Engineer: The target is the bacterial flagellar protein FliS: MKTSQAIMAFSQSEKVKTSLICASQSLELLAGMPFTEKEGAQKVIRMNIEMMRQEIQLARNLTGDELWDEIEKNISRAVVMIDSGVAPEAVVHLTQALSQVTSIGHRSMTVLKEEGLL

The starting binder is a nanobody, numbered sequentially along its chain: ELQLVESGGGLVQAGGSLTVSCAASGFTFGTLYMGWSRQAPGKERELVAAIYGSGLIVYADTVKGRFTISRDNAKNTLYLQMNSLKPEDTAMYYCAKWVLRGGRLYDYWGQGTQVTVSG

Structure prediction before any mutation:
């Protein structure tokens, strides 16, 4: 992994990890909301997930790491579950994506530490 | 400051049980996530189980029904009870925590504990 790719992977992994945690906890709040509030909250959560997917696509393009494709597949599975109203199942897929993003972050951090940049 | 140390790994026969633990030392509050992941040789690291700050528990499909995640807040320790172990569960098991501190999100990792299932 080139140093420039490690910088981008680290940066993008930090952004996506934060978004995944926020989305997962927001979905738990959604499940407990009164019916009259759920539609609006779901739209906000979905917008935030779409913003995260753009960061995933950028990370894929900048690093060439195929693991970002697997992460995107997990996001897509979660979106299907959210749109179907099965919030607990969506969180499983987001959590799997989180584990994968974290692995990228750890590998990129290792490279940066070896180069003396961290 | 916050350090995570995994322990309890070892060699176990297929069908057996094992508990791994993750002891946290140092000051922690604002924990948003704690979880177990694993990595087998030549494979990507994968989710095993997690607890979110809200209390929501998540398991990977491959371990659901066999593994149980739990925590002991008094001991600052996260546990993974693994039952009905299979050779494909052989991996290095890592724990992780994400903590909100001073408005910033920090992630901490242990160095892992090896679980080997012979069978």
């Amino acid at each position: 992994m080139k140093t420039s790719q490690a910088i981008m992977a680290f940066s993008q992994s930090e952004k996506v990890k934060t978004s995944l945690i926020c989305a997962s906890q927001s979905l738990e709040l959604l499940a407990g909301m009164p019916f009259t509030e759920k539609e609006g909250a779901q739209k906000v959560i979905r917008m935030n997930i779409e913003m995260m997917r753009q960061e995933i696509q950028l990370a894929r393009n900048l690093t060439g790491d195929e693991l970002w494709d697997e992460i995107e597949k997990n996001i897509s599975r979660a979106v299907v579950m959210i749109d179907s109203g099965v919030a607990p199942e969506a969180v499983v897929h987001l959590t799997q994506a989180l584990s994968q993003v974290t692995s990228i972050g750890h590998r990129s951090m290792t490279v940066l530490k070896e180069e003396g940049l961290l | 400051e916050l350090q995570l140390v995994e322990s309890g790994g070892g060699l176990v026969q297929a069908g057996g049980s094992l508990t791994v633990s993750c002891a946290a030392s140092g000051f922690t509050f604002g924990t948003l996530y704690m979880g177990w992941s694993r990595q087998a040789p030549g494979k990507e690291r994968e989710l095993v189980a997690a607890i979110y700050g809200s209390g929501l528990i998540v398991y990977a499909d491959t371990v659901k029904g066999r593994f149980t995640i739990s925590r002991d807040n008094a001991k600052n320790t996260l546990y993974l009870q693994m039952n009905s172990l299979k050779p494909e569960d052989t991996a290095m098991y890592y724990c992780a925590k994400w903590v909100l501190r001073g408005g910033r999100l920090y992630d901490y990792w242990g160095q892992g504990t090896q679980v080997t299932v012979s069978g």

Where does it sit?

Analyst: All structures and binding effects here are computed, not measured. The nanobody lies across the target's helices. Its Y33, L56, V58 and W98 cover a largely nonpolar patch formed by target I21, V91, V92, T95, L98 and T102. Binder Y52 hydrogen-bonds to target S24 and T95, and binder S54 to target E28. Binder E44 and D107 form salt bridges with target R107 and K17, respectively.

Engineer: What happens with the binder mutations Y52A, S54Q and W98Q?

Analyst: The design ranks lower than the start and has no reliable pose. Alanine cannot make Y52's hydrogen bonds, and glutamine lacks the broad ring that W98, in CDR3, lays against target K17, I21, L98 and T102. Either loss could matter, as could disturbing S54's bond to target E28.

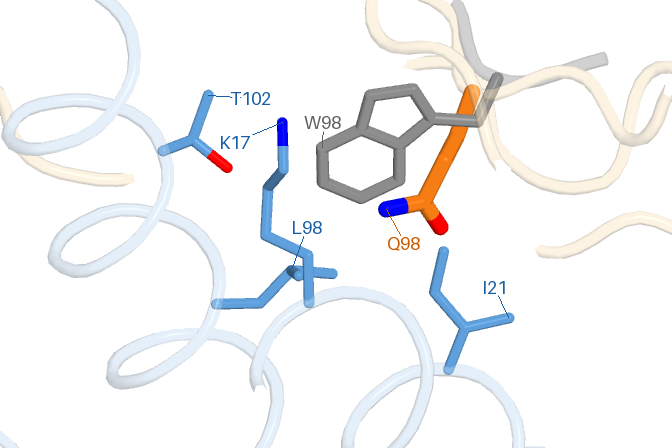
W98Q laid onto the earlier pose near target K17, I21, L98 and T102, with the old side chain gray, the new one orange and target residues blue. These views use one predicted model apiece and draw its polar contacts as dashes; the text goes by what most predictions agree on, which may be fewer bonds.

Engineer: And G53I, L56Y and D107L?

Analyst: They are predicted to destabilize the complex. D107L removes the charge that pairs with target K17, though also a possible repulsion from target E14. The other two add bulk to CDR2 near target Q25, E28 and V91. Crowding is plausible, but the variant's placement is uncertain.

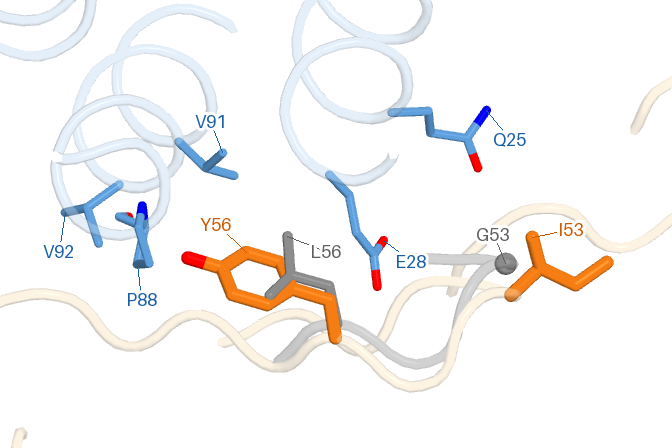
L56Y and G53I laid onto the earlier pose, with target Q25, E28, P88, V91 and V92.

Engineer: What about L56I with L105I?

Analyst: The ranking hardly moves, so the start stays. Binder I56 keeps target E28 but loses V91, while I105 reaches target I21 as well as T18. Binder Y52 also gains contact with E28. These small exchanges may cancel out.

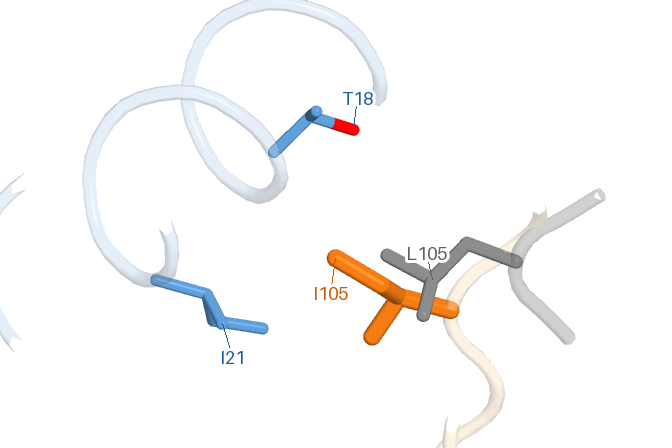
L105I beside target T18 and I21.

Engineer: How do A50V and G53E fare?

Analyst: The modelled interaction gets weaker, and no dependable pose emerges. Binder A50 and G53 only graze target T95 and Q25, respectively. Larger side chains may not fit there, and the glutamate could be repelled by target E28.

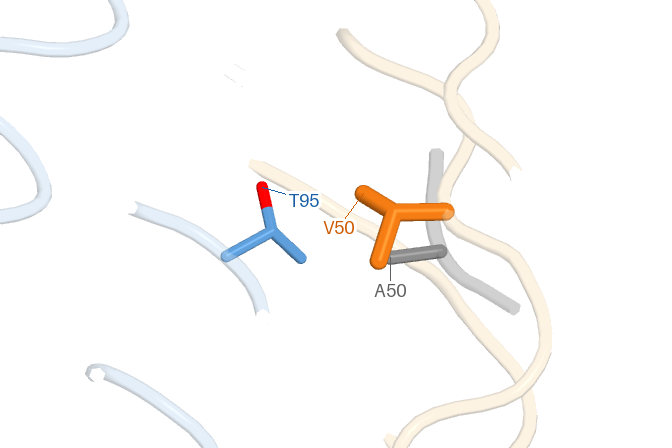
A50V beside target T95.

Engineer: This round has S54D, V58G and Y59R, all in CDR2.

Analyst: It ranks lower. Aspartate puts a negative charge where serine bonded to the acidic target E28, and glycine removes the side chain covering target V92 and T95. Binder Y59 only brushed V92. Without a trustworthy pose, repulsion and lost packing remain inferences.

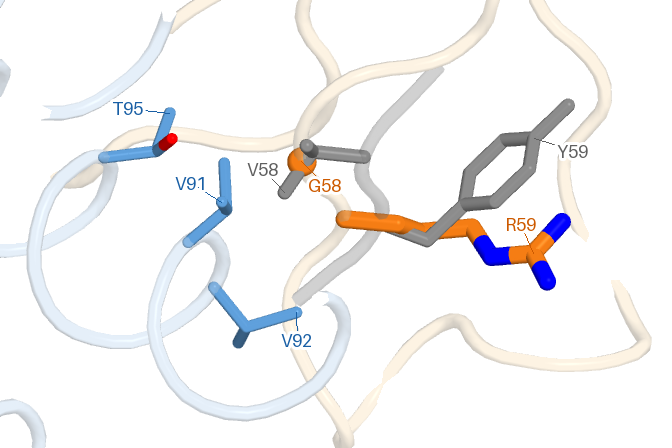
V58G and Y59R laid onto the earlier pose, with target V91, V92 and T95.

Engineer: What does Y33F do in CDR1?

Analyst: It ranks far higher and becomes the best design so far. The ring still rests on target T95 and L98, and shedding the hydroxyl may spare it from burying a polar group on that patch. The pose also shifts: binder D107 gains a hydrogen bond to target H106, while Y52 loses its packing against target S24, and W98 against target K17 and I21.

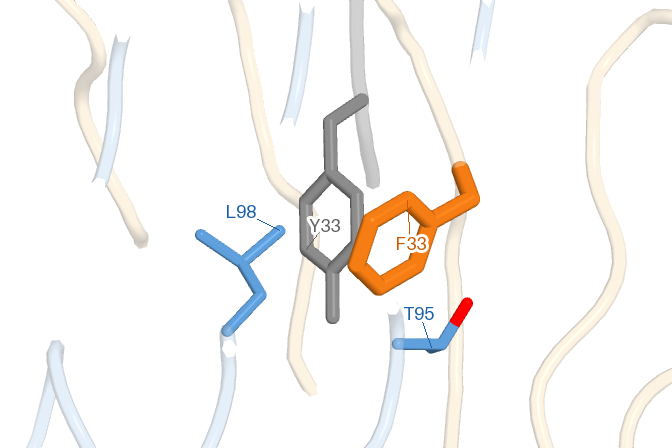
Y33F with target T95 and L98.

Engineer: On that design, what about Y52F, V58Y and Y59Q?

Analyst: The modelled interaction gets much weaker, with no clear placement. Here the deleted hydroxyl, on binder Y52, was bonded to target T95. Tyrosine may also be too large for V58's place against target V92 and T95. Binder Y59 had no lasting contact to lose.

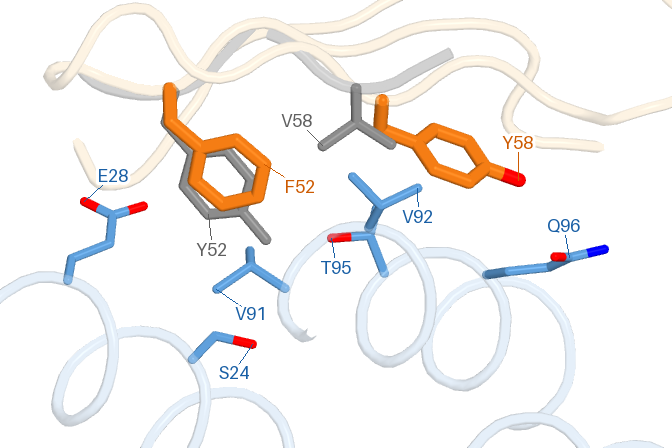
Y52F and V58Y with target S24, E28, V91, V92, T95 and Q96.

Engineer: And L56I together with D107G?

Analyst: That pair ranks far lower and leaves the pose unresolved. Binder L56 lay against target V91, while D107 touched target T102 and hydrogen-bonded to H106. Glycine gives up that side chain and may also loosen CDR3.

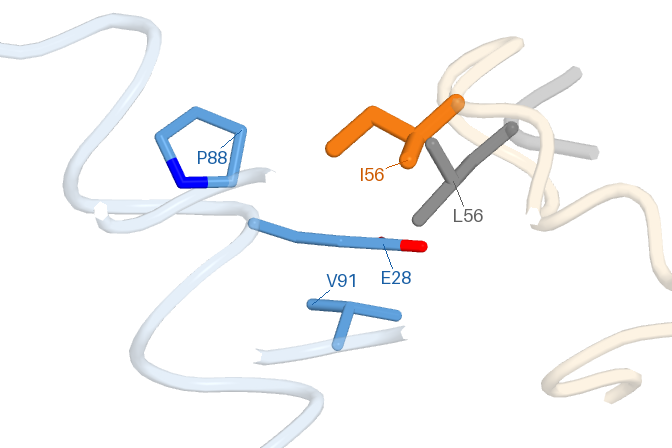
L56I with target E28, P88 and V91.

Engineer: What about L56I alone?

Analyst: It ranks about level and is not kept. The side chain trades contact with target V91 for E28. This points to D107G as the likely source of the previous round's drop.

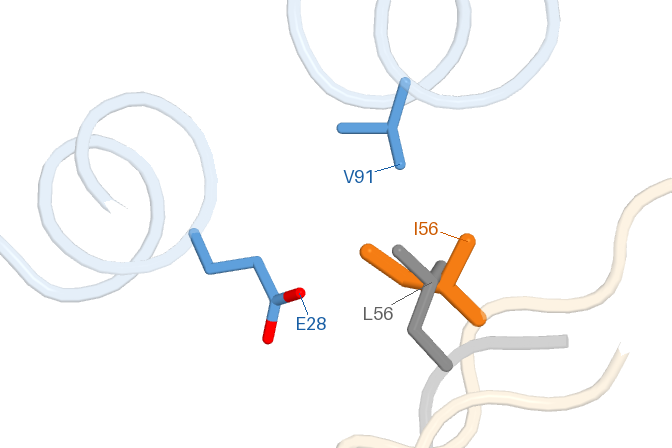
L56I beside target E28 and V91.

Engineer: How does a round with Y52R, I57K and G102A turn out?

Analyst: It is predicted to stabilize the complex greatly, and all three carry forward. Binder R52 keeps tyrosine's contact with target V91 and hydrogen bond to T95, and adds a hydrogen bond to S24 and a salt bridge with E28. Arginine's long stem and charged tip seem suited to this border between nonpolar and acidic surface.

Binder K57 only skims target V92 and A102 makes no stable contact, while binder L32 and W98 gain packing against target Q25 and S99, respectively. R52 offers the clearest explanation, but this round does not isolate it.

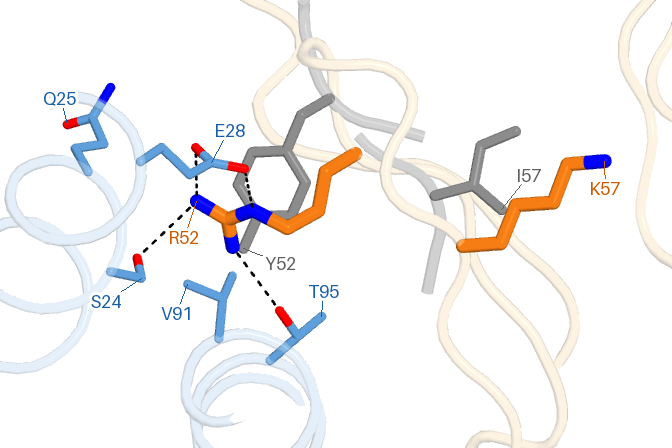
Y52R and I57K with target S24, Q25, E28, V91 and T95.

Engineer: What about W98M and L105Y in CDR3?

Analyst: They rank far below the best design so far. Binder residue 98 moves from target S99 to L98. Binder Y105 keeps target I21 and gains a backbone hydrogen bond to K17, but leaves L98. Elsewhere, binder L32, F33 and L100 lose their packing against target Q25, T95 and I21, respectively, so the pair may disturb the fit across the patch.

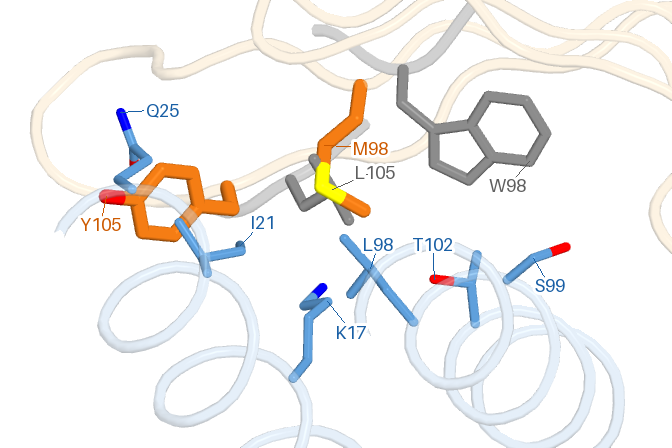
L105Y and W98M with target K17, I21, Q25, L98, S99 and T102.

Engineer: And V58I?

Analyst: The modelled interaction is essentially unchanged, so valine stays. Both side chains touch target V92, T95 and Q96, and the extra carbon apparently fits without adding anything.

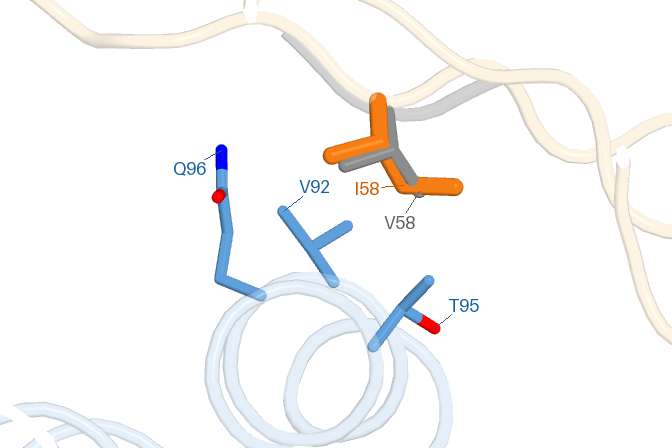
V58I with target V92, T95 and Q96.

Engineer: What does R52T do?

Analyst: It is predicted to destabilize the complex. Threonine scarcely reaches target E28, V91 and T95, and the salt bridge and hydrogen bonds disappear. That supports a role for arginine's length and charge.

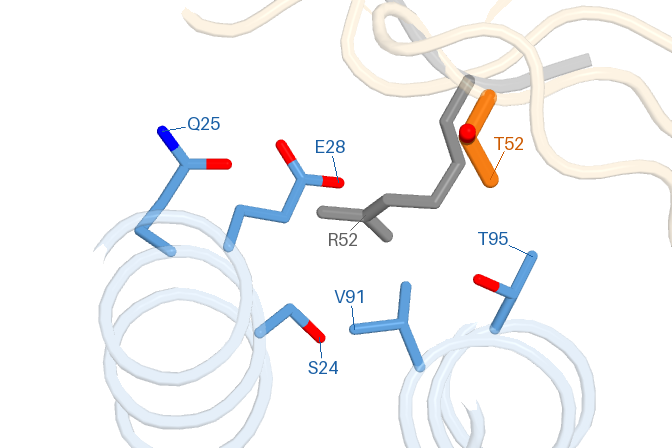
R52T with target S24, Q25, E28, V91 and T95.

Engineer: How about V58M with L105Y?

Analyst: The design ranks much lower. Binder M58 holds target V92 and T95 but loses Q96, and Y105 swaps target L98 for T18. In CDR3, W98, L100 and D107 lose packing against target S99, I21 and H106, respectively. Both rounds containing L105Y fall steeply, which casts suspicion on the bulky ring, though it never appears alone.

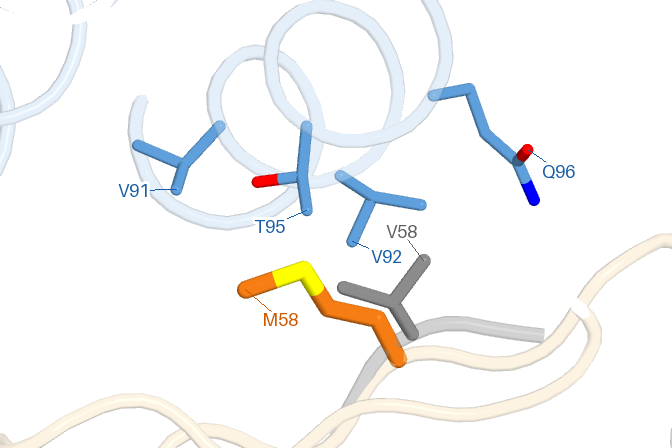
V58M with target V91, V92, T95 and Q96.

Engineer: What happens with G30N and L56I?

Analyst: The modelled interaction gets stronger, making this the best design so far. The contacts explain little: binder N30 has no persistent partner, I56 meets target V91 as leucine did, and S54 gains packing against target E28. L56I was neutral in an earlier background, so the gain could come from G30N, the new surroundings or the combination.

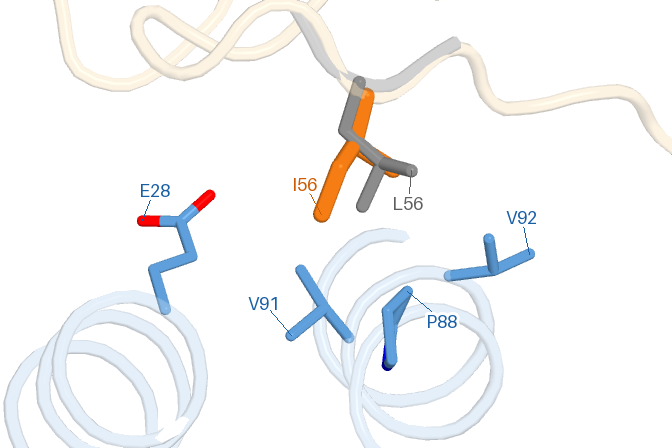
L56I with target E28, P88, V91 and V92.

Engineer: From there, what about I56H?

Analyst: It ranks lower. Isoleucine sat against target V91, whereas histidine makes only glancing contact with E28, P88 and V91. A flat, polar ring probably matches the valine less well than an aliphatic side chain does.

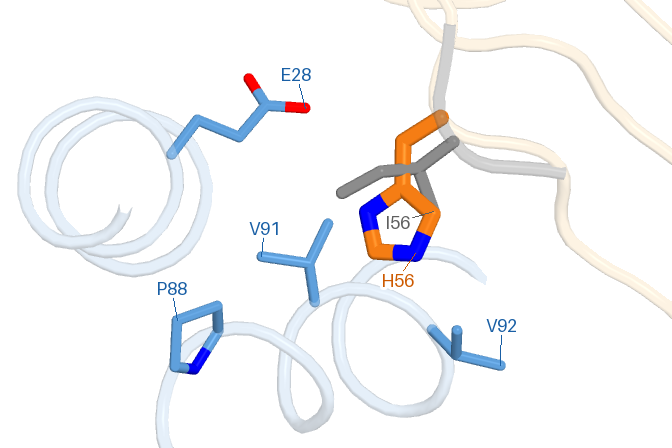
I56H with target E28, P88, V91 and V92.

Engineer: And R52Q?

Analyst: It is predicted to destabilize the complex severely, and the binder cannot be placed with confidence. Glutamine can hydrogen-bond, but it is neutral and shorter than arginine. It cannot form the salt bridge with target E28 and probably cannot span S24 and T95.

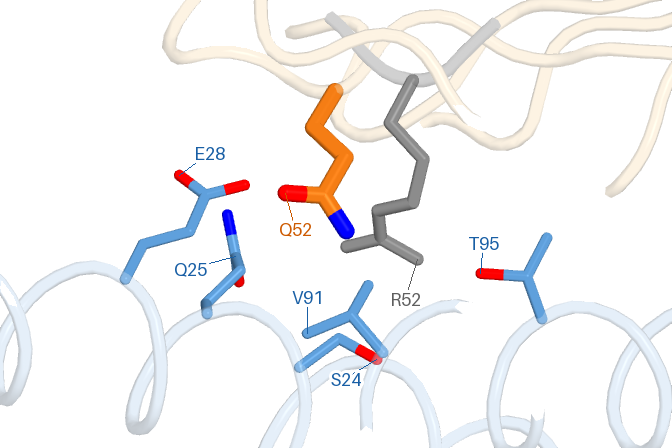
R52Q with target S24, Q25, E28, V91 and T95.

Engineer: What does L32F do in CDR1?

Analyst: The modelled interaction gets weaker. Leucine touched target Q25, and phenylalanine reaches I21 and L98 too. However, binder L105 loses target I21, S54 loses packing against target E28, and D61 loses a salt bridge with target R77. The ring may win its contacts by displacing others.

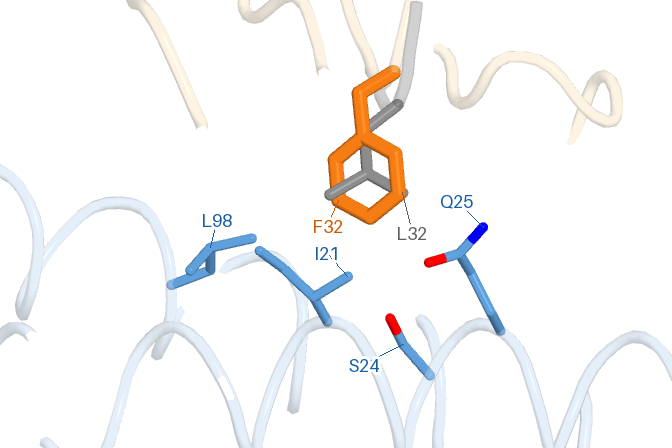
L32F with target I21, S24, Q25 and L98.

Engineer: Which design is best overall?

Analyst: The one carrying G30N, Y33F, Y52R, L56I, I57K and G102A, which ranks far above the start and has a confidently predicted interface: ELQLVESGGGLVQAGGSLTVSCAASGFTFNTLFMGWSRQAPGKERELVAAIRGSGIKVYADTVKGRFTISRDNAKNTLYLQMNSLKPEDTAMYYCAKWVLRAGRLYDYWGQGTQVTVSG

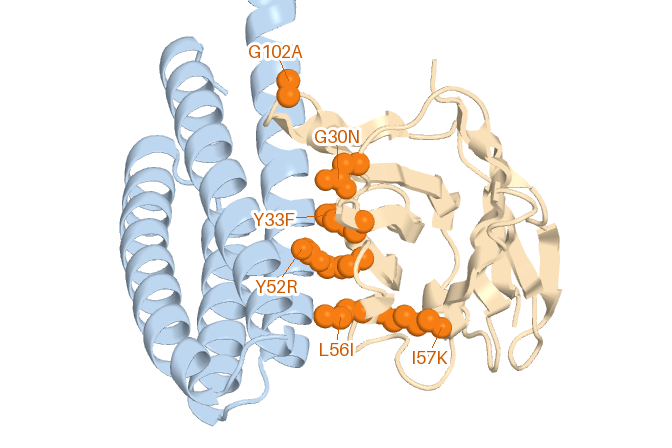
The whole final complex, with the target pale blue, the binder pale orange and the side chains that differ from the start as orange spheres.

Engineer: So what does this target want from a binder?

Analyst: The predictions favor a closely fitted nonpolar center. That means phenylalanine at binder position 33 against target T95 and L98, isoleucine or leucine at 56 against target V91, and valine or isoleucine at 58 against target V92, T95 and Q96. They also favor keeping binder L32, W98 and L105, although the last two change only alongside other mutations.

Around that center, they favor arginine at binder position 52 to link target S24, E28 and T95, and probably aspartate at 107 for target H106. Binder S54 bonds to target E28, and framework E44 and D61 pair with target R107 and R77, but their separate contributions are unknown.

They disfavor a shorter, neutral residue at binder position 52, histidine at 56, phenylalanine at 32 and, less certainly, tyrosine at 105 or glycine at 107. Extra bulk appears to be a poor trade when it costs contacts elsewhere in the interface.